The binder covers a surface of a luciferase-like domain-containing protein from Actinomycetota, where helices and adjoining loops from near both ends of the chain come together. This patch mixes glycines and aliphatic side chains with several polar and charged residues.

Target sequence: MITKALPIGSVSLRLYASQGTAIEQVNQLRSEAILAEDAGYDGVMISEHHAGFPGYLPNPIQVASFLLASTSKIWVSPCPLLLPMKPKALLAEEIAWLSSAYPQRLAVGFAAGALPVDFELAEVPFDEINNRFKSDLPWVVNTLRGFSKGPLEDDLAIQQCKKQPVSMVVAAQSPEACRRAAKLNLGILFDSLQSPEVSMKLSSIYRDAGGDGPVILIRRVWIGEPPTSEIEAQMQHYHSYASQRAKDNWSKGDGTVVAENGGKVADQLLEILEKSGCDTLNVRVHVAGIEQDQIRDQLITHSGTLVPLLKLGLKSS

Starting minibinder, 65 residues: LKLLKRQPSTLNGPYAVTEENGRYFLKIRYTKDGKVVIDIFEISKEEAKSKKAIRRLIKEAEKLE

The two are predicted to dock like this:
């Protein structure tokens, strides 16, 4: 039986860099990936922002290589990558070679991006990113399935993708994006702040268009007393740079699931999964400004109850 | 629900239901003090085949920690 990365029904942890030096941030991410593996998570996800954007690292493919080397069983996913950031063939080469070194342990997610400063560094005109995304996405997807008839035809890692296609999802915030994902046989990733009602509408559109990949819910959780003021500050930061379309789709508040124990958190998450039409879960605990020890303590608490209950609840039949 | 034993983990996933010589076990993986262990509980055949029962038992095991 061949197990792919980021399968339907998987439970993963989204990692963010805490405050610290660059060495400390990288070591913290490695430590948290190991702890996620130890707690029974199926995988971890990391996102892309540039120019010192707090909590993010600029090259999630590079970070994924560190995390894959530091772990033995979990999958790792750059999710999302800002697809227009790089020449498409160079991006496909990086992904294919990393996937070949860690068979069935790499998944990737793609997004167009929304933050102009990220693209200033890439010398990509911001008003071109949506067109580049739409034109490059099918090419990268086909290439990472081994269907390349061009410059990468003889690349051994690209050829290997025909036997073991790279698991791929795309950020989708509109009916059109969901139909595109379905047409390309991609899973979809919903924004952490998106309401369950919007997610149900979009997941239904995706499936009605023939989508059969993972439909991923992202939610922050906290077992015990949450760091309320830090959560509120982070929410204000998100509002300062999010697109109006994203904000139009958000719940009122940050959607953090809080309860006294892992069993109650699992029950609430499974209810949200049902109401949203999502079948795959990406958990986050990070809050900007809190101590790394608090995050580690949360992850330890996820073992034994939260993670097994989520996996049981997402297990088909 | 009584803990039969705790040992170093042999599980790849967060839990398992196993049968050994006509006996049934729920094994729950967790991490503590930098170690990955499994807690092993004996369960009935009926419980081993019921998703609802396994969910309840995992919640009961949480109360025992």
């Amino acid at each position: 039986m061949i197990t792919k990365a980021l399968p339907i029904g998987s439970v993963s942890l989204r990692l963010y860099a805490s405050q610290g030096t660059a060495i400390e941030q990288v070591n913290q991410l490695r430590s948290e990936a190991i702890l996620a593996e130890d707690a029974g998570y199926d995988g971890v996800m990391i996102s892309e922002h540039h120019a010192g954007f707090p909590g993010y690292l600029p090259n999630p493919i590079q970070v994924a290589s560190f995390l894959l080397a530091s772990t033995s069983k979990i999958w790792v996913s750059p999710c999302p990558l800002l697809l227009p950031m790089k020449p498409k063939a160079l991006l496909a080469e990086e992904i294919a070679w990393l996937s070949s070194a860690y068979p069935q342990r790499l998944a990737v997610g793609f997004a167009a991006g929304a933050l102009p400063v990220d693209f200033e560094l890439a010398e990509v005109p911001f008003d071109e990113i949506n067109n580049r995304f739409k034109s490059d996405l099918p090419w990268v997807v086909n290439t990472l399935r081994g269907f390349s008839k061009g410059p990468l035809e003889d690349d051994l890692a690209i050829q290997q993708c025909k036997k073991q296609p790279v698991s791929m999802v795309v950020a989708a915030q509109s009916p059109e994006a969901c139909r595109r994902a379905a047409k390309l046989n991609l899973g979809i990733l919903f924004d952490s702040l998106q309401s369950p009602e919007v997610s149900m509408k979009l997941s239904s559109i995706y499936r009605d268009a023939g989508g059969d990949g993972p439909v991923i819910l992202i939610r922050r959780v906290w077992i015990g007393e949450p760091p309320t003021s830090e959560i509120e500050a982070q929410m204000q930061h998100y509002h300062s740079y999010a697109s109006q379309r994203a904000k139009d789709n958000w719940s009122k508040g940050d959607g953090t699931v809080v309860a006294e124990n892992g069993g109650k958190v699992a029950d609430q998450l499974l209810e949200i999964l049902e109401k949203s039409g999502c079948d795959t879960l990406n958990v986050r605990v990070h809050v900007a400004g809190i101590e790394q020890d608090q995050i580690r303590d949360q992850l330890i608490t996820h073992s034994g109850t939260l993670v097994p209950l989520l996996k049981l609840g997402l297990k088909s039949s | 629900l009584k803990l039969l034993k705790r040992q170093p983990s042999t599980l790849n996933g967060p839990y398992a239901v196993t049968e050994e010589n006509g006996r049934y076990f729920l094994k729950i993986r967790y991490t503590k003090d930098g170690k990955v262990v499994i807690d092993i509980f004996e369960i009935s055949k009926e419980e081993a085949k019921s998703k609802k029962a396994i969910r309840r038992l995992i919640k009961e095991a949480e109360k025992l920690e």

Strand 3 of the binder lies against target Asp38, Ala39, Ser303 and Gly304, while its helix 2 covers target Pro308, Leu309 and Leu312 and reaches Asp267. All structures and binding outcomes here are in silico predictions, not measurements. Each variant is compared with the parent sequence, meaning the best design up to that point.

## Variant 1: R29K

R29K, in strand 3, is predicted to be tolerated, and the parent sequence is kept. Binder Arg29 hydrogen bonds to the backbone of target Glu37 and Asp38 but lies near the like charge of target Lys73. Lysine loses both features while keeping the backbone pairing with target Gly304, so the two effects may cancel.

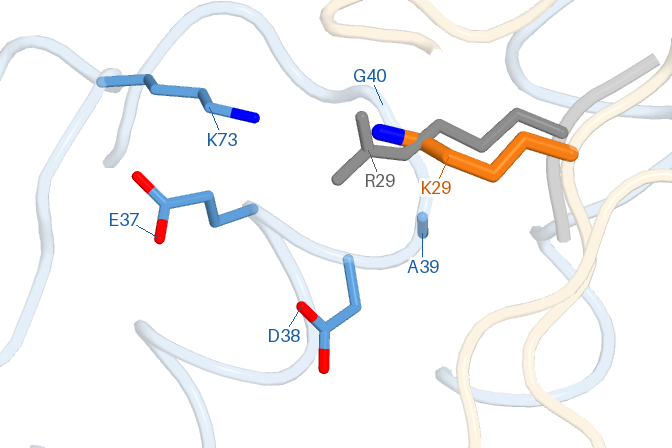
R29K near target Glu37, Asp38 and Lys73, with the old side chain in gray, the new one in orange and target residues in blue. Dashes in these pictures mark polar contacts in a single prediction; the discussion ignores those that don't recur across predictions.

## Variant 2: T31I

T31I, also in strand 3, is predicted to boost binding greatly and enters the parent sequence. Like threonine, isoleucine rests against target Asp38, Ala39 and Ile300 and hydrogen bonds through its backbone to target Ser303, but it also packs against that serine. Replacing a hydroxyl with hydrocarbon probably suits this partly nonpolar site.

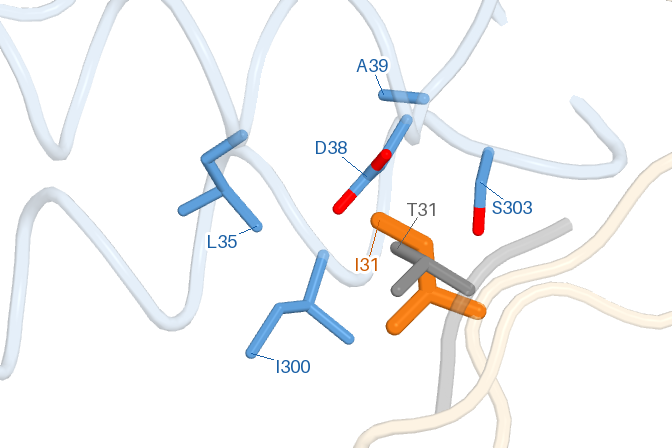
T31I among target Asp38, Ala39, Ile300 and Ser303.

## Variant 3: P14M and I54W

Together, P14M in a loop and I54W in helix 2 are predicted to be severely damaging, and neither is kept. In the parent sequence, Pro14 sits against target Val307, Pro308 and Lys311, and Ile54 against target Leu312. The variant cannot be placed reliably on the target. Either larger side chain might crowd the interface, but their effects cannot be separated.

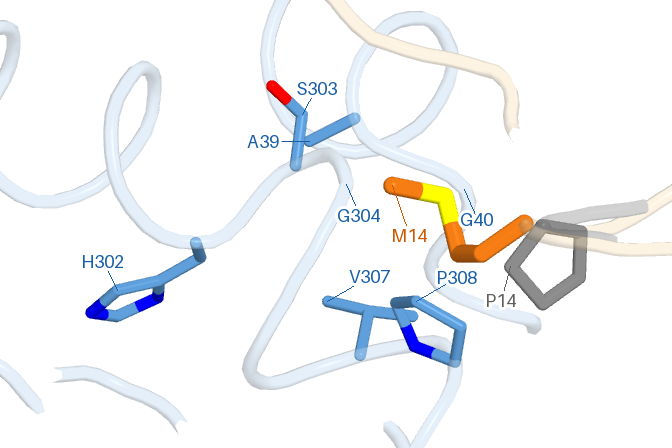
P14M laid onto the parent's pose, near target Gly40, Val307 and Pro308.

## Variant 4: I31T and V36P

With I31T and V36P, predicted binding is much weaker, so the parent sequence stands. Binder Thr31 retains only the backbone hydrogen bond to target Ser303, and Pro36 in strand 4 loses the contact valine made with target Asp38. The first mutation undoes a large gain. Proline, which lacks a backbone NH, may also disturb the strand.

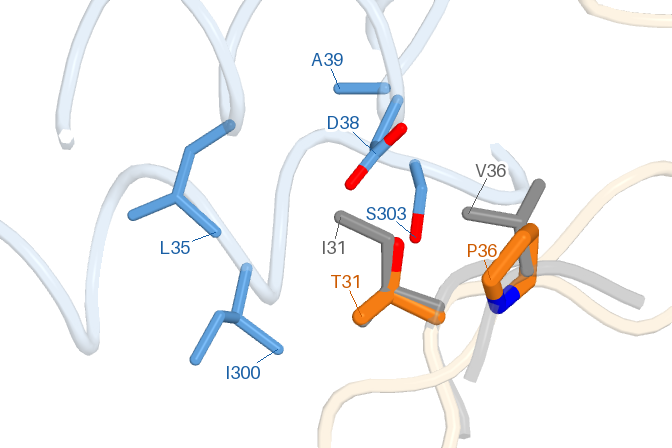
I31T and V36P with target Asp38, Ala39, Ile300 and Ser303.

## Variant 5: I31V

I31V leaves predicted binding essentially unchanged, and isoleucine stays. Valine keeps the same contacts and also meets target Leu35. Because valine is close to threonine in size and shape, nonpolar character seems to matter more here than the extra carbon of isoleucine.

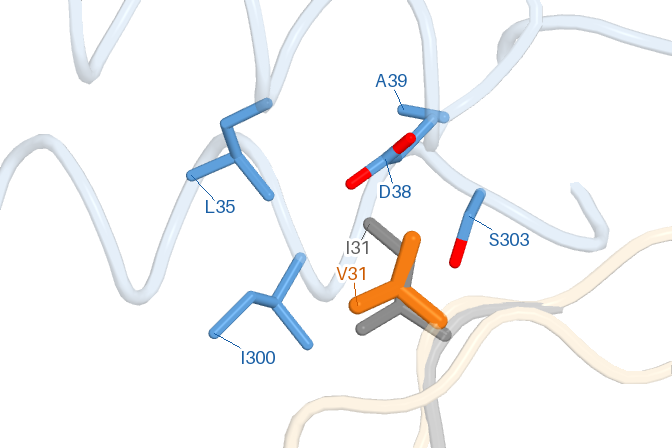
I31V among target Leu35, Asp38, Ala39, Ile300 and Ser303.

## Variant 6: Y30T

The strand 3 mutation Y30T is predicted to be tolerated but is not carried forward. Tyrosine's packing against target Gly304 gives way to a hydrogen bond with target Ser303. The aromatic ring appears dispensable in this setting, perhaps because the polar contact compensates.

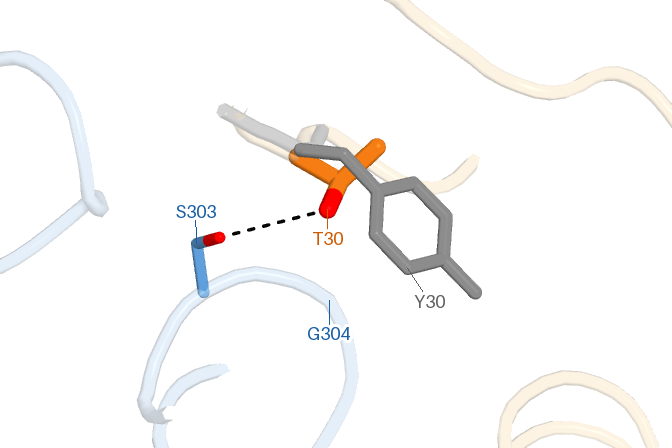
Y30T beside target Ser303 and Gly304.

## Variant 7: E65Q

E65Q, at the binder's C-terminus, is predicted to be advantageous and joins the parent sequence. Glutamate makes no persistent contact, whereas glutamine lies against target Gly304 and hydrogen bonds to its backbone. An amide can donate a hydrogen bond where a carboxylate cannot, which may explain the gain. Elsewhere, binder Tyr30 gains contact with target Ser303, while binder Arg29 loses its pairing with target Gly304 and binder Glu62 loses its contacts with target Asn261 and Gly262.

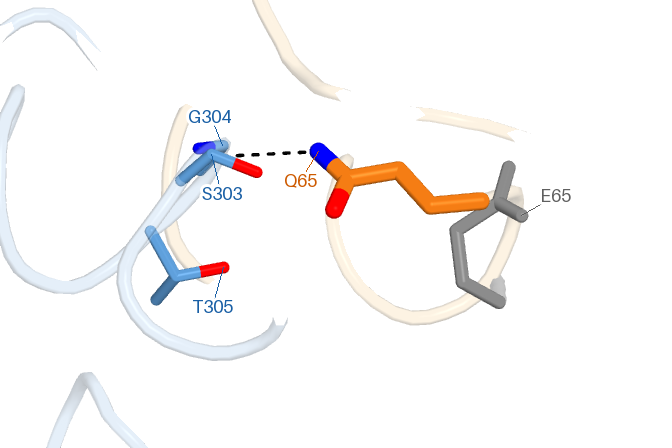
E65Q beside target Ser303, Gly304 and Thr305.

## Variant 8: I31V and V36H

Combining I31V with V36H is predicted to diminish binding sharply, and the pair is dropped. Binder His36 still touches target Asp38 and adds a hydrogen bond to it, but binder Val31 loses all the packing that isoleucine made. Since I31V alone was tolerated in the previous parent sequence, the bulkier histidine may keep valine from settling into its site.

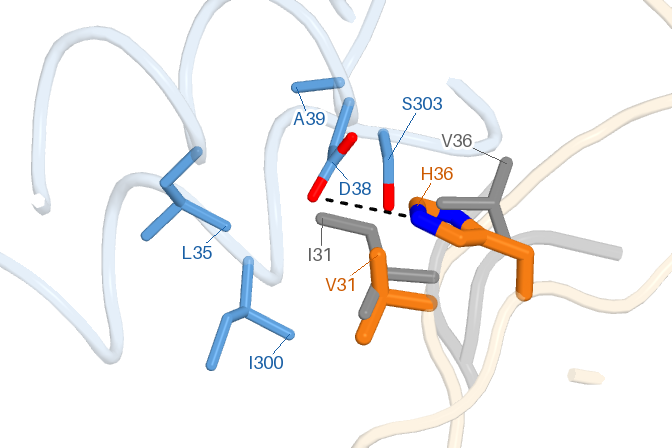
I31V and V36H with target Asp38, Ala39, Ile300 and Ser303.

## Variant 9: K59A

K59A, in helix 2, gives weaker predicted binding and is not kept. Binder Lys59 lies along target Gly263 and Leu309 and forms a salt bridge with target Asp267. Alanine only grazes Leu309, so the cost probably reflects the lost charge pair, the reduced packing or both.

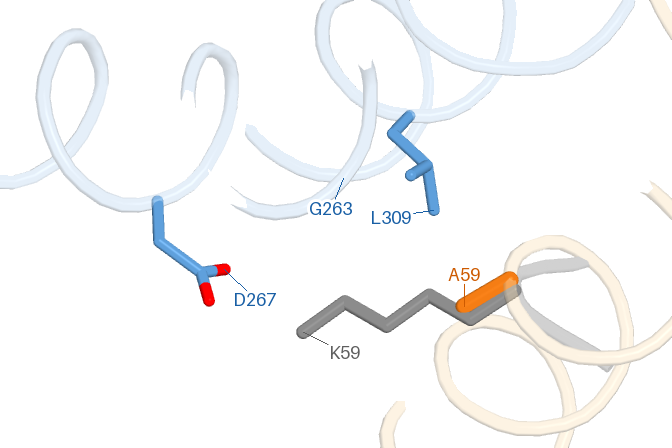
K59A facing target Gly263, Asp267 and Leu309.

## Variant 10: I31L and K59E

The pair I31L and K59E is predicted to be damaging, leaving the parent sequence unchanged. Binder Leu31 preserves most of isoleucine's contacts but no longer packs against target Ser303. Binder Glu59 still touches target Leu309, yet puts a negative charge beside target Asp267 in place of the salt bridge. Repulsion is a plausible cause, although leucine may contribute.

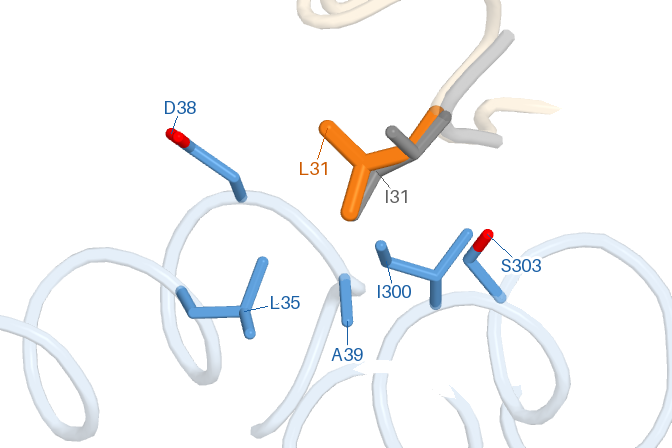
I31L among target Asp38, Ala39, Ile300 and Ser303.

## Variant 11: I38Q

I38Q, in strand 4, is predicted to be neutral, and the parent sequence is retained. Neither isoleucine nor glutamine makes a lasting contact with the target from this position, which is consistent with the lack of effect.

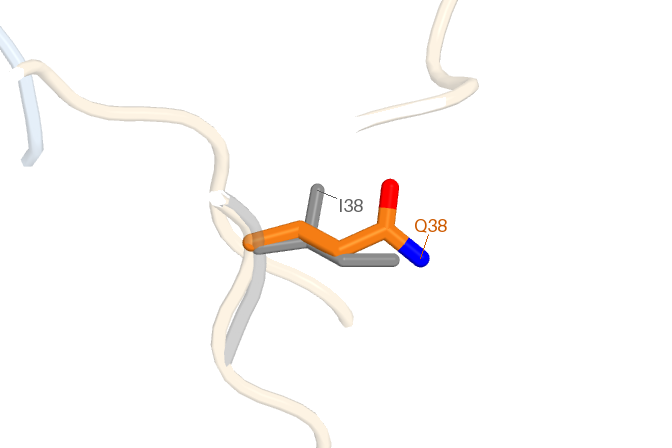
I38Q, with no target residue near enough to be drawn.

## Variant 12: I31F

I31F is predicted to diminish binding greatly and is discarded. Phenylalanine keeps the contacts with target Asp38 and Ile300 and the backbone hydrogen bond, but loses packing against target Ala39 and Ser303. Hydrophobicity alone seems insufficient: a broad, rigid ring probably fits poorly where compact isoleucine and valine are accommodated.

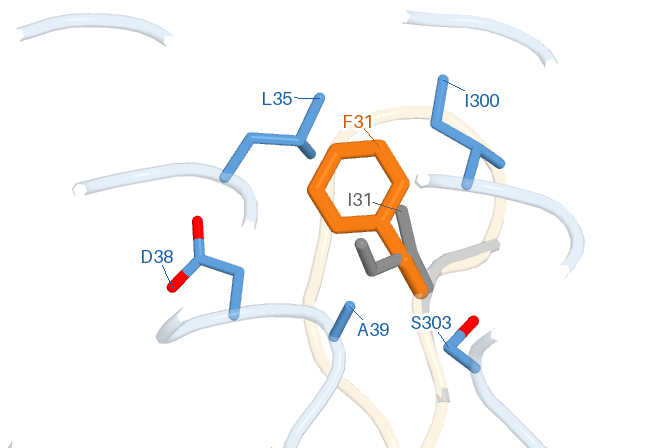
I31F among target Asp38, Ala39, Ile300 and Ser303.

## Variant 13: I28H

With I28H in strand 3, predicted binding is far weaker, so isoleucine remains. Histidine exchanges packing against target Gly304 for a hydrogen bond to its backbone, and binder Tyr30 and Gln65 also stop packing there. Glycine has no side chain and allows a close approach, and the new bond apparently cannot make up for losing that snug fit.

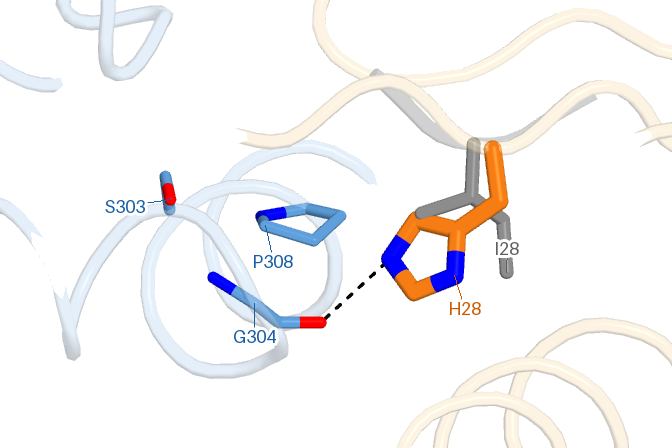
I28H beside target Ser303, Gly304 and Pro308.

## Variant 14: P14F

The loop mutation P14F is predicted to be highly damaging and is not adopted. Proline nestles against target Val307, Pro308 and Lys311, whereas the variant has no dependable bound structure from which to read contacts. This single change suggests that the site needs proline's small size or its constrained backbone, in line with the variant containing P14M.

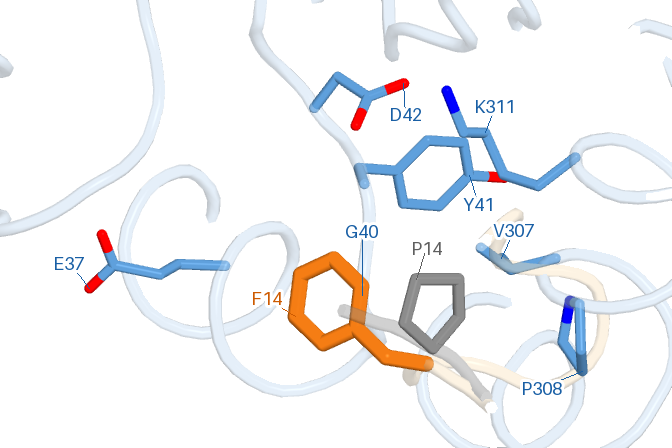
P14F laid onto the parent's pose, near target Gly40, Val307, Pro308 and Lys311.

## Variant 15: Y30H and V36A

Y30H together with V36A is predicted to diminish binding, and both are set aside. Binder His30 keeps contact with target Ser303 but not Gly304, while binder Ala36 still touches target Asp38. Smaller side chains may cover the surface less well, despite gains elsewhere that include a salt bridge from binder Arg29 to target Asp38. Neither mutation can be singled out.

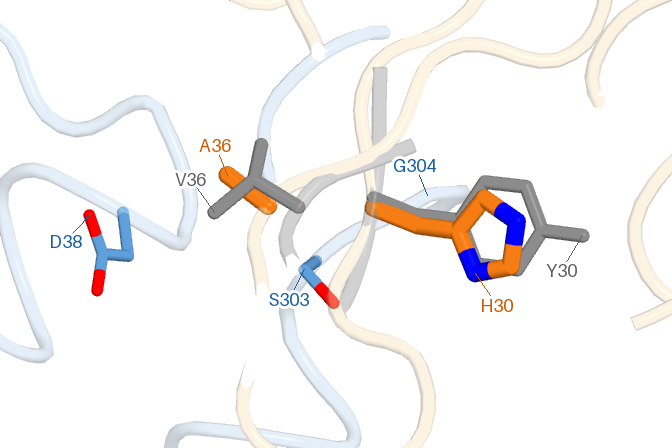
Y30H and V36A with target Asp38, Ser303 and Gly304.

## Variant 16: I38Q and E62A

With I38Q and the helix 2 mutation E62A, predicted binding is stronger, and both enter the parent sequence. Binder Gln38 remains away from the interface, and binder Ala62 rests against target Thr305 as glutamate did. I38Q alone was neutral in the same background, which points to E62A, alone or in combination. The contacts do not explain the gain.

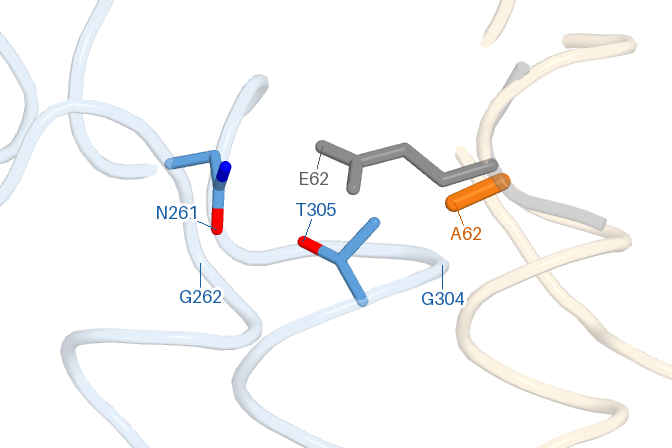
E62A near target Asn261, Gly262, Gly304 and Thr305.

## Variant 17: A62K

A62K is predicted to be severely damaging, and alanine is retained. Alanine sits against target Thr305, but the lysine variant yields no trustworthy binding geometry. Length alone is an unlikely cause, because glutamate was accommodated here, so the positive charge may play a part.

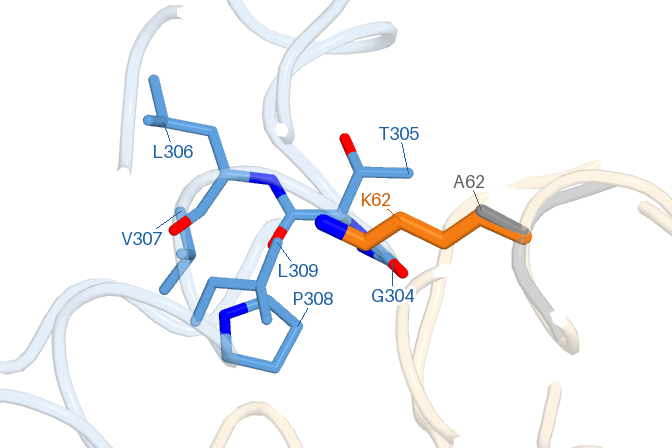
A62K laid onto the parent's pose, near target Thr305, Pro308 and Leu309.

## The resulting design and the target's preferences

The best design overall is variant 16, which carries T31I, I38Q, E62A and E65Q and has far stronger predicted binding than the starting minibinder.

Final sequence: LKLLKRQPSTLNGPYAVTEENGRYFLKIRYIKDGKVVQDIFEISKEEAKSKKAIRRLIKEAAKLQ

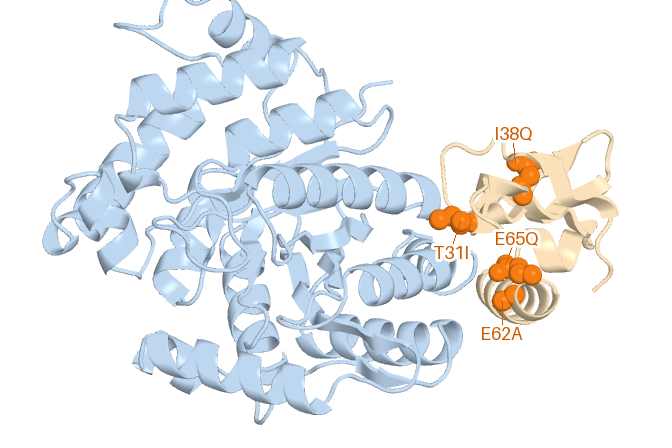
The whole final complex, with the target in pale blue, the binder in pale orange and the side chains that differ from the start as orange spheres.

The predictions favor a compact, nonpolar, beta-branched residue, isoleucine or valine, at binder position 31, against target Asp38, Ala39, Ile300 and Ser303. They also favor close packing around target Gly304, with isoleucine at binder position 28 and a hydrogen-bonding glutamine at 65. Binder position 14 is best left as proline, 59 as a lysine paired with target Asp267, and 62 as a small alanine. Binder Tyr15, Lys51, Ile54, Arg55 and Ile58 cover the nonpolar stretch of target Pro308, Leu309 and Leu312, although none is varied alone. Binder positions 29, 30 and 38 each tolerate a substitution.

The predictions disfavor threonine or phenylalanine at binder position 31, bulk at 14, histidine at 28, loss of the lysine at 59 and introduction of one at 62. Binder Val36 is also worth keeping, since every variant that replaces it has weaker predicted binding, though always alongside a second mutation. On this surface, a new hydrogen bond appears to be a poor trade when close packing at binder position 28 or 31 is lost with it.